Side-chain changes in a minibinder against a Micromonosporaceae CYTH domain-containing protein

The binder covered a helix of this CYTH domain-containing protein and the strands beside it, a surface offering nonpolar side chains and backbone hydrogen bonds. All structures and binding effects described here were predicted by computation, not measured.

Target sequence: MRVEHHWWNGDVRLQRRDVYVRTDGTLWEVEAQLGGPEGKSKVQQCPGRASAMILADAWRGPRWRWREL

Starting binder, 78 residues: MEDLEEFLRRVRDRLASGNYRDLAEKYDIEVAAVEEDGDGYIVLVLKPKDGDGNILKVKAFILRDLDDLEKALDRFLQ

Co-folded model of the target and the binder:
Amino acid sequence: MRVEHHWWNGDVRLQRRDVYVRTDGTLWEVEAQLGGPEGKSKVQQCPGRASAMILADAWRGPRWRWREL
Amino acid sequence: MEDLEEFLRRVRDRLASGNYRDLAEKYDIEVAAVEEDGDGYIVLVLKPKDGDGNILKVKAFILRDLDDLEKALDRFLQ
């Protein structure tokens, strides 16, 4: 699957948080990471782009100034 | 399936009922309706009020009818 979107919380003094939206054109996944690639993560499949974007927004929340990579 | 606007109203009414008062005390509850290519459903999001910045504790459910809502709430509240 390819990465469609990738955000991170931008604060190098805090435990890193990343959110990804991935797709292969048919399947959609959202992943949240705490502590970078070797930290803890959660992946959830979504019916489509719209629900994936909603979930990605929900997992990011309002607490940090997210930067898209 | 019901009209999406009516379904959304019923989902919100059910979540506001006294049976799920404890859920609202622990979580910020968000409900979003999605209509895409003739498909309609609701994304239910539960954000812990005491999440302490742990984004992995956010829960999300895809609801296509009220039975999906009851299953999500039963699993979560047990």

At the start, the binder's second strand (Y41, V43, V45, K47) lay along the target from P47 to A58. A binder loop set I55 and L56 against the target's strands, while binder V58 and A60 made backbone hydrogen bonds to target K42 and Q44. Each trial was compared with the parent, the best design up to that point.

Trial 1. I55F with R64S was expected to leave affinity about the same. In the binder's loop, F55 gave up target R17 and W64 but reached Q33, L34, S41 and K42, while its neighbor L56 lost much of its packing. The ring seemed to redistribute contacts with no net benefit. Binder R64 had only grazed target P47, and serine made no lasting contact.

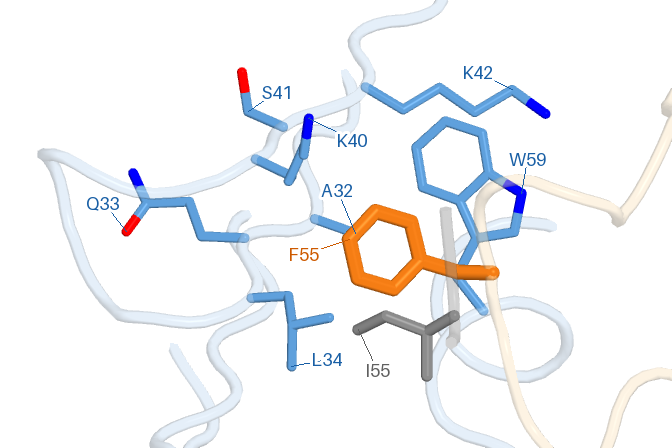
I55F near target A32, L34, K42 and W59, with the old side chain gray, the new one orange and target residues blue. Here and below, any dashes link polar atoms that lie close in one sampled model; the description keeps to bonds found in a majority of the models.

Trial 2. E36R with V45L was expected to reduce affinity sharply. In the parent's strands, E36 had skimmed target A50 and V45 had rested on A58, but the variant could not be placed reliably. A positive charge near target R49 or a poorly fitting leucine might have been responsible.

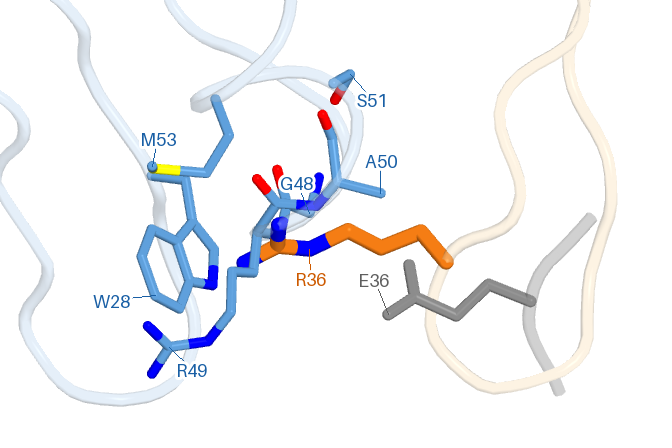
E36R overlaid on the parent's pose, near target R49, A50 and S51.

Trial 3. For V58S with A60Y, the expectation was reduced affinity. Serine in the loop kept the backbone hydrogen bond to target K42 but lost valine's contacts with W59. Tyrosine in the third strand packed against target Q44, C46 and L55, without alanine's backbone bond to Q44. Either loss could have mattered.

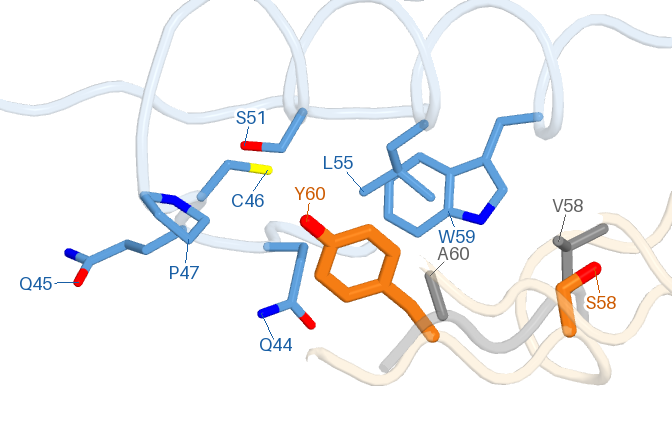
V58S and A60Y beside target Q44, C46, L55 and W59.

Trial 4. I62Y was expected to reduce affinity. This third-strand position kept its contact with target P47, added C46 and hydrogen-bonded to the backbone of Q45. However, binder I55 lost target R17, L56 lost A32, and V58 lost its bond to W59, suggesting that the larger ring shifted the loop.

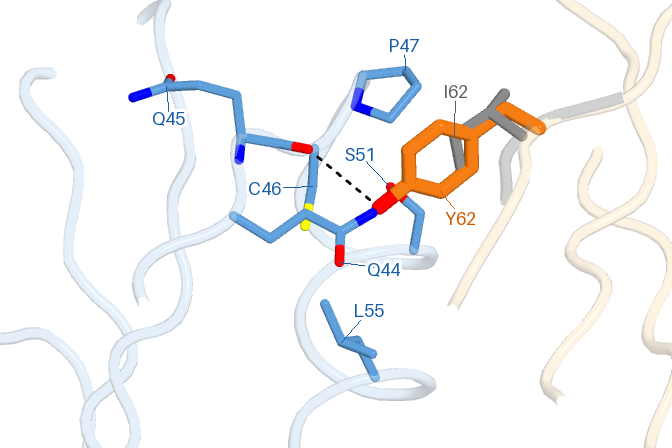
I62Y beside target Q45, C46 and P47.

Trial 5. N54T brought a large expected drop in affinity. Binder N54 had only brushed target L34, yet no dependable bound arrangement emerged with threonine. The contacts did not explain this, although asparagine can adopt loop conformations that threonine resists.

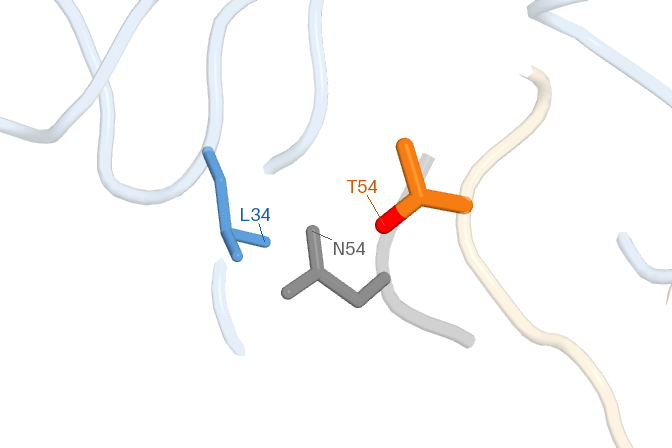
N54T overlaid on the parent's pose, near target L34.

Trial 6. K47P was expected to reduce affinity greatly. The lysine had lain against target A58, and with proline the binder's placement became uncertain. Proline lacks a backbone NH and restricts the chain, so it may have distorted the second strand.

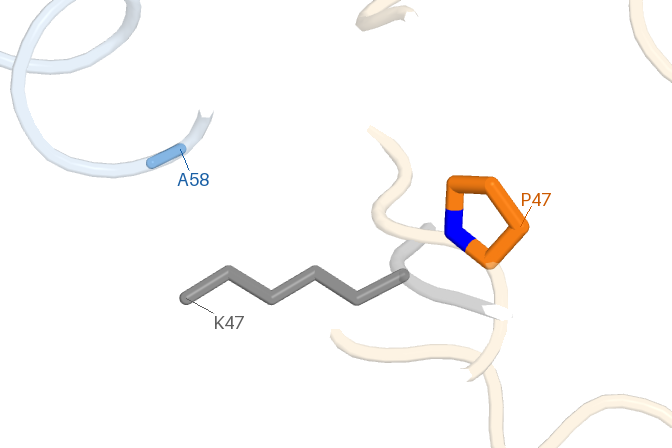
K47P overlaid on the parent's pose, near target A58.

Trial 7. With V43W and G53D, expected affinity fell steeply. Binder V43 had fitted against target S51 and I54, and the backbone of loop residue G53 had bonded to R17. The variant gave no trustworthy complex. Crowding of the helix by tryptophan was a plausible cause, but the two changes were not separated.

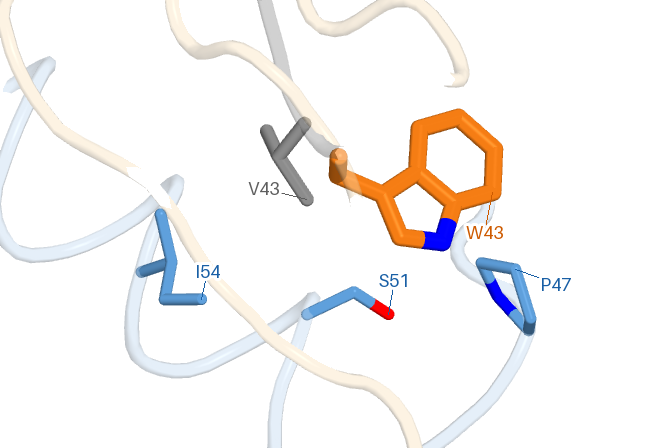
V43W overlaid on the parent's pose, near target P47, S51 and I54.

Trial 8. I55M was expected to enhance affinity. Methionine kept target R17, A32 and W59, lost W64, and gained V19, Q33 and W66. Its flexible, unbranched chain probably followed this largely nonpolar pocket better than isoleucine or the rigid phenylalanine. This design became the parent.

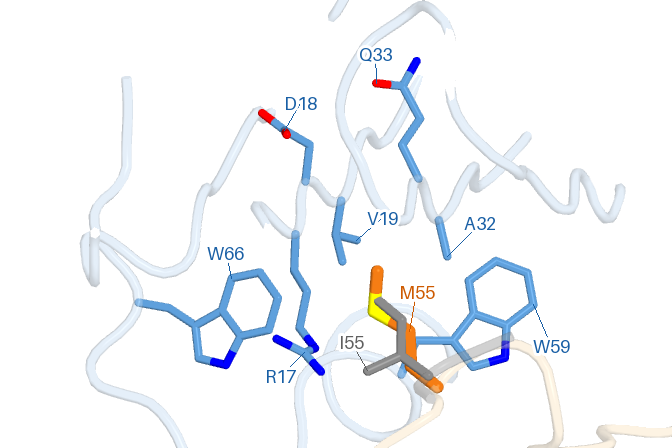
I55M among target R17, V19, A32, Q33, W59 and W66.

Trial 9. Y41F with A60I made little difference to expected affinity. F41 stayed on target P47 but lost tyrosine's packing and hydrogen bond at S51. I60 kept the backbone bond to target Q44 and packed on L55 and W59, while binder M55 lost W59. Gains and losses may have canceled.

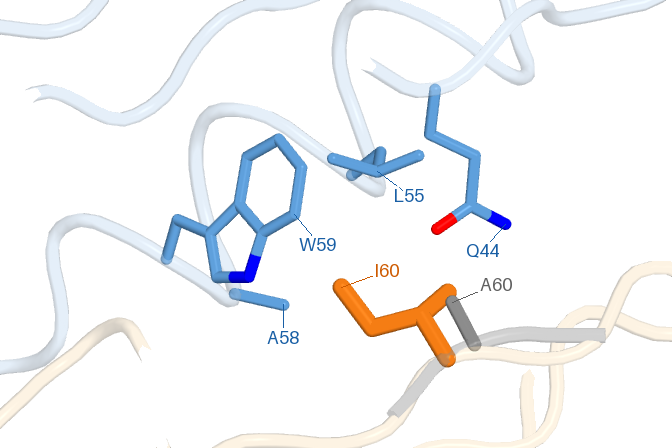
A60I beside target Q44, L55, A58 and W59.

Trial 10. Y41N was expected to reduce affinity markedly. The second-strand tyrosine had covered target P47 and S51, and asparagine left no convincing docked structure. Since phenylalanine had been tolerated in trial 9, the ring appeared more important than the hydroxyl.

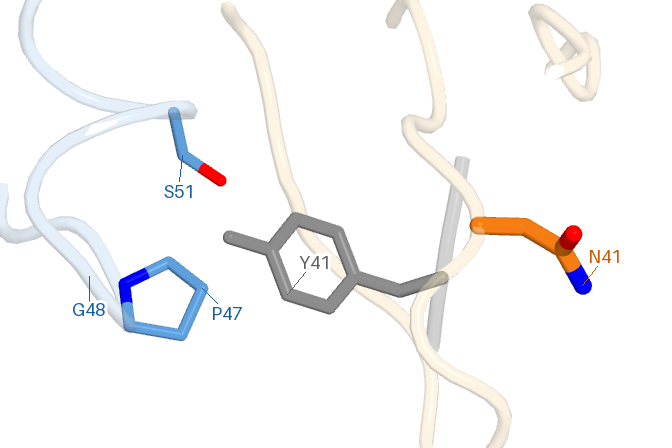
Y41N near target P47, G48 and S51.

Trial 11. Together, A32Y and V45I were expected to enhance affinity. In the binder's first strand, alanine had hardly reached target I54, whereas tyrosine packed against it. I45 kept valine's contact with target A58 and also reached I54. Fuller burial of that exposed helix side chain was a likely reason, with neither change tested alone. Both were carried forward.

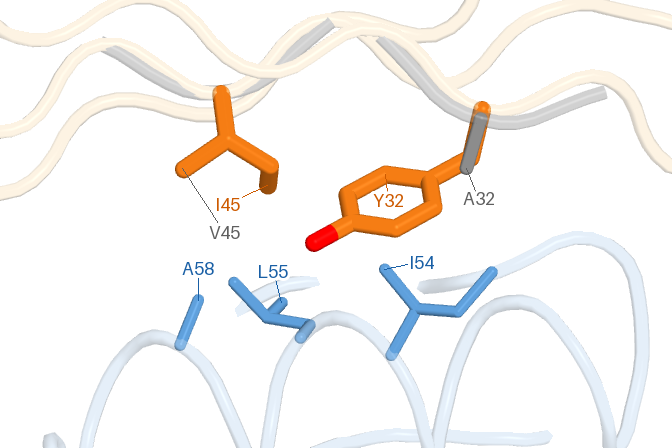
A32Y and V45I beside target I54, L55 and A58.

Trial 12. Expected affinity was essentially unchanged by L56F. The ring kept target K40 and S41 and exchanged A32 for L34 and K42, while binder M55 lost Q33. This loop position apparently accepted another nonpolar side chain without profiting from it.

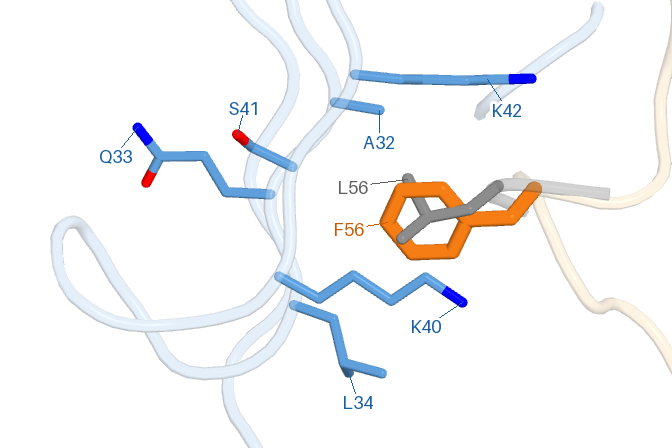
L56F near target A32, L34, K40, S41 and K42.

Trial 13. G53E was expected to have little effect on affinity. Glycine had only grazed target R17 and R63 in this parent, while glutamate formed salt bridges to both and a backbone bond to R17. Such exposed charge pairs may have barely repaid the cost of shedding water. The parent was retained.

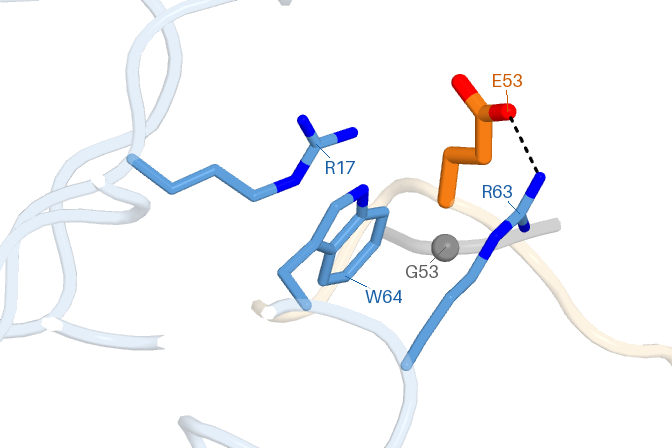
G53E near target R17, R63 and W64.

Trial 14. I45M was expected to reduce affinity. Methionine kept target A58 but traded I54 for L55, and the binder's loop lost M55's contact with Q33 and V58's bond to W59. A compact, β-branched side chain seemed better suited to this strand position.

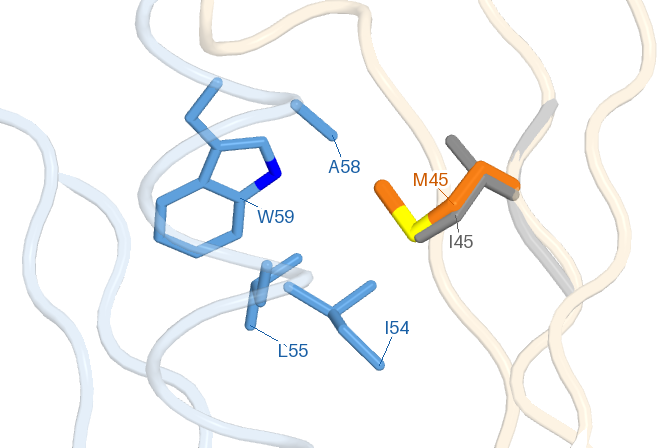
I45M beside target I54, L55, A58 and W59.

Trial 15. A large loss of affinity was expected from I45A with L56D. Alanine no longer reached target I54 or A58. Aspartate replaced leucine's packing on target A32, K40 and S41 with a backbone bond to K42. Nonpolar contact was thus removed at two sites, and both probably contributed.

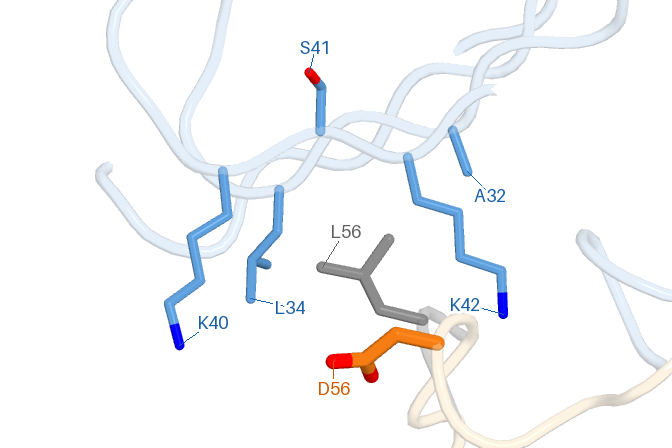
L56D near target A32, L34, K40, S41 and K42.

Trial 16. I45F with L56W was expected to reduce affinity severely. F45 added target L55 to its helix contacts, and W56 lay across L34 and K40 through K42. Meanwhile binder V43 lost target I54, M55 lost Q33, and V58 lost its bond to W59. One or both rings may have propped the interface apart.

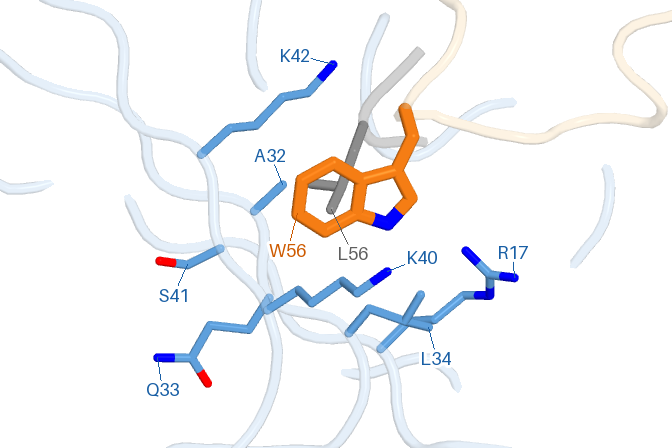
L56W near target L34, K40, S41 and K42.

Trial 17. N19A with G40E was expected to enhance affinity. Neither the loop position 19 nor the second-strand position 40 held a contact with the target, before or after. Binder E36 gained a hydrogen bond to the backbone of target R49, so the effect was presumably indirect, perhaps through a steadier strand once glycine was replaced. The pair was kept in the new parent.

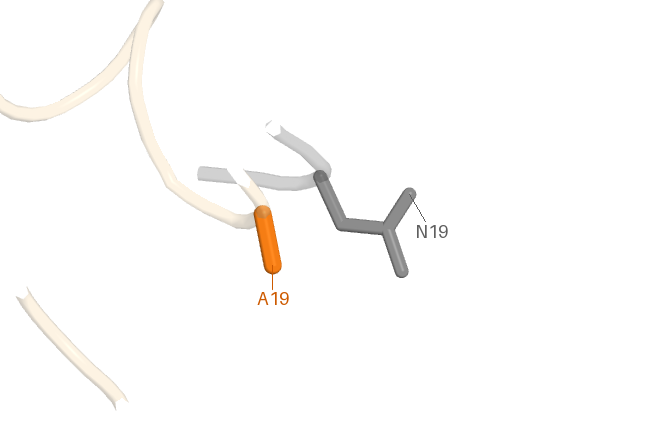
N19A, with no target residue close enough to be drawn.

Trial 18. D52F with L56D lowered expected affinity. In the binder's loop, F52 packed on target P62 and R63, where aspartate had made only glancing contact with R63. D56 lost leucine's packing on target A32, L34, K40 and S41, and binder M55 lost Q33. The new ring apparently could not offset those losses.

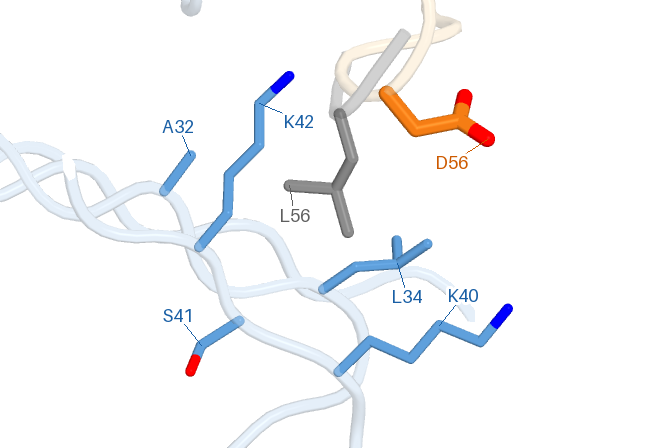
L56D beside target A32, L34, K40, S41 and K42.

The best design came from trial 17 and carried N19A, A32Y, G40E, V45I and I55M. Its interface was modelled with confidence, and its expected affinity was far above that of the start.

Final binder: MEDLEEFLRRVRDRLASGAYRDLAEKYDIEVYAVEEDGDEYIVLILKPKDGDGNMLKVKAFILRDLDDLEKALDRFLQ

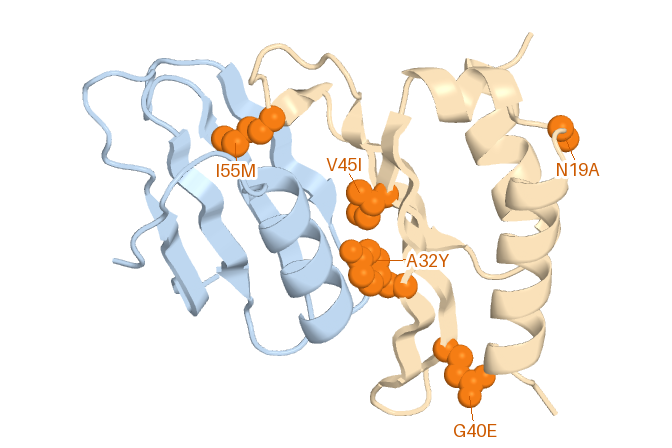
The final complex, with the target pale blue, the binder pale orange and side chains that differ from the start as orange spheres.

The predictions favored close nonpolar packing on two parts of this target. Along the helix, they favored an aromatic ring at binder position 41 over target P47, and compact, branched residues at 43 and 45 against S51, I54 and A58, with binder Y32 helping to cover I54. At the target's strands, they favored methionine at binder 55 in the pocket lined by V19, A32, W59 and W66, and leucine or phenylalanine at 56. The best design also kept backbone bonds from binder V58 and A60 to target K42 and Q44, and from E36 to R49 and A50.

The single changes to avoid, by these predictions, were Y41N, I45M, K47P, N54T and I62Y. Aspartate at binder 56, tryptophan at 43 or 56, and tyrosine at 60 appeared only in disfavored pairs, so the case against them was less direct. Added salt bridges to the target's arginines brought no clear predicted gain, and extra bulk looked useful only where the neighboring contacts largely survived.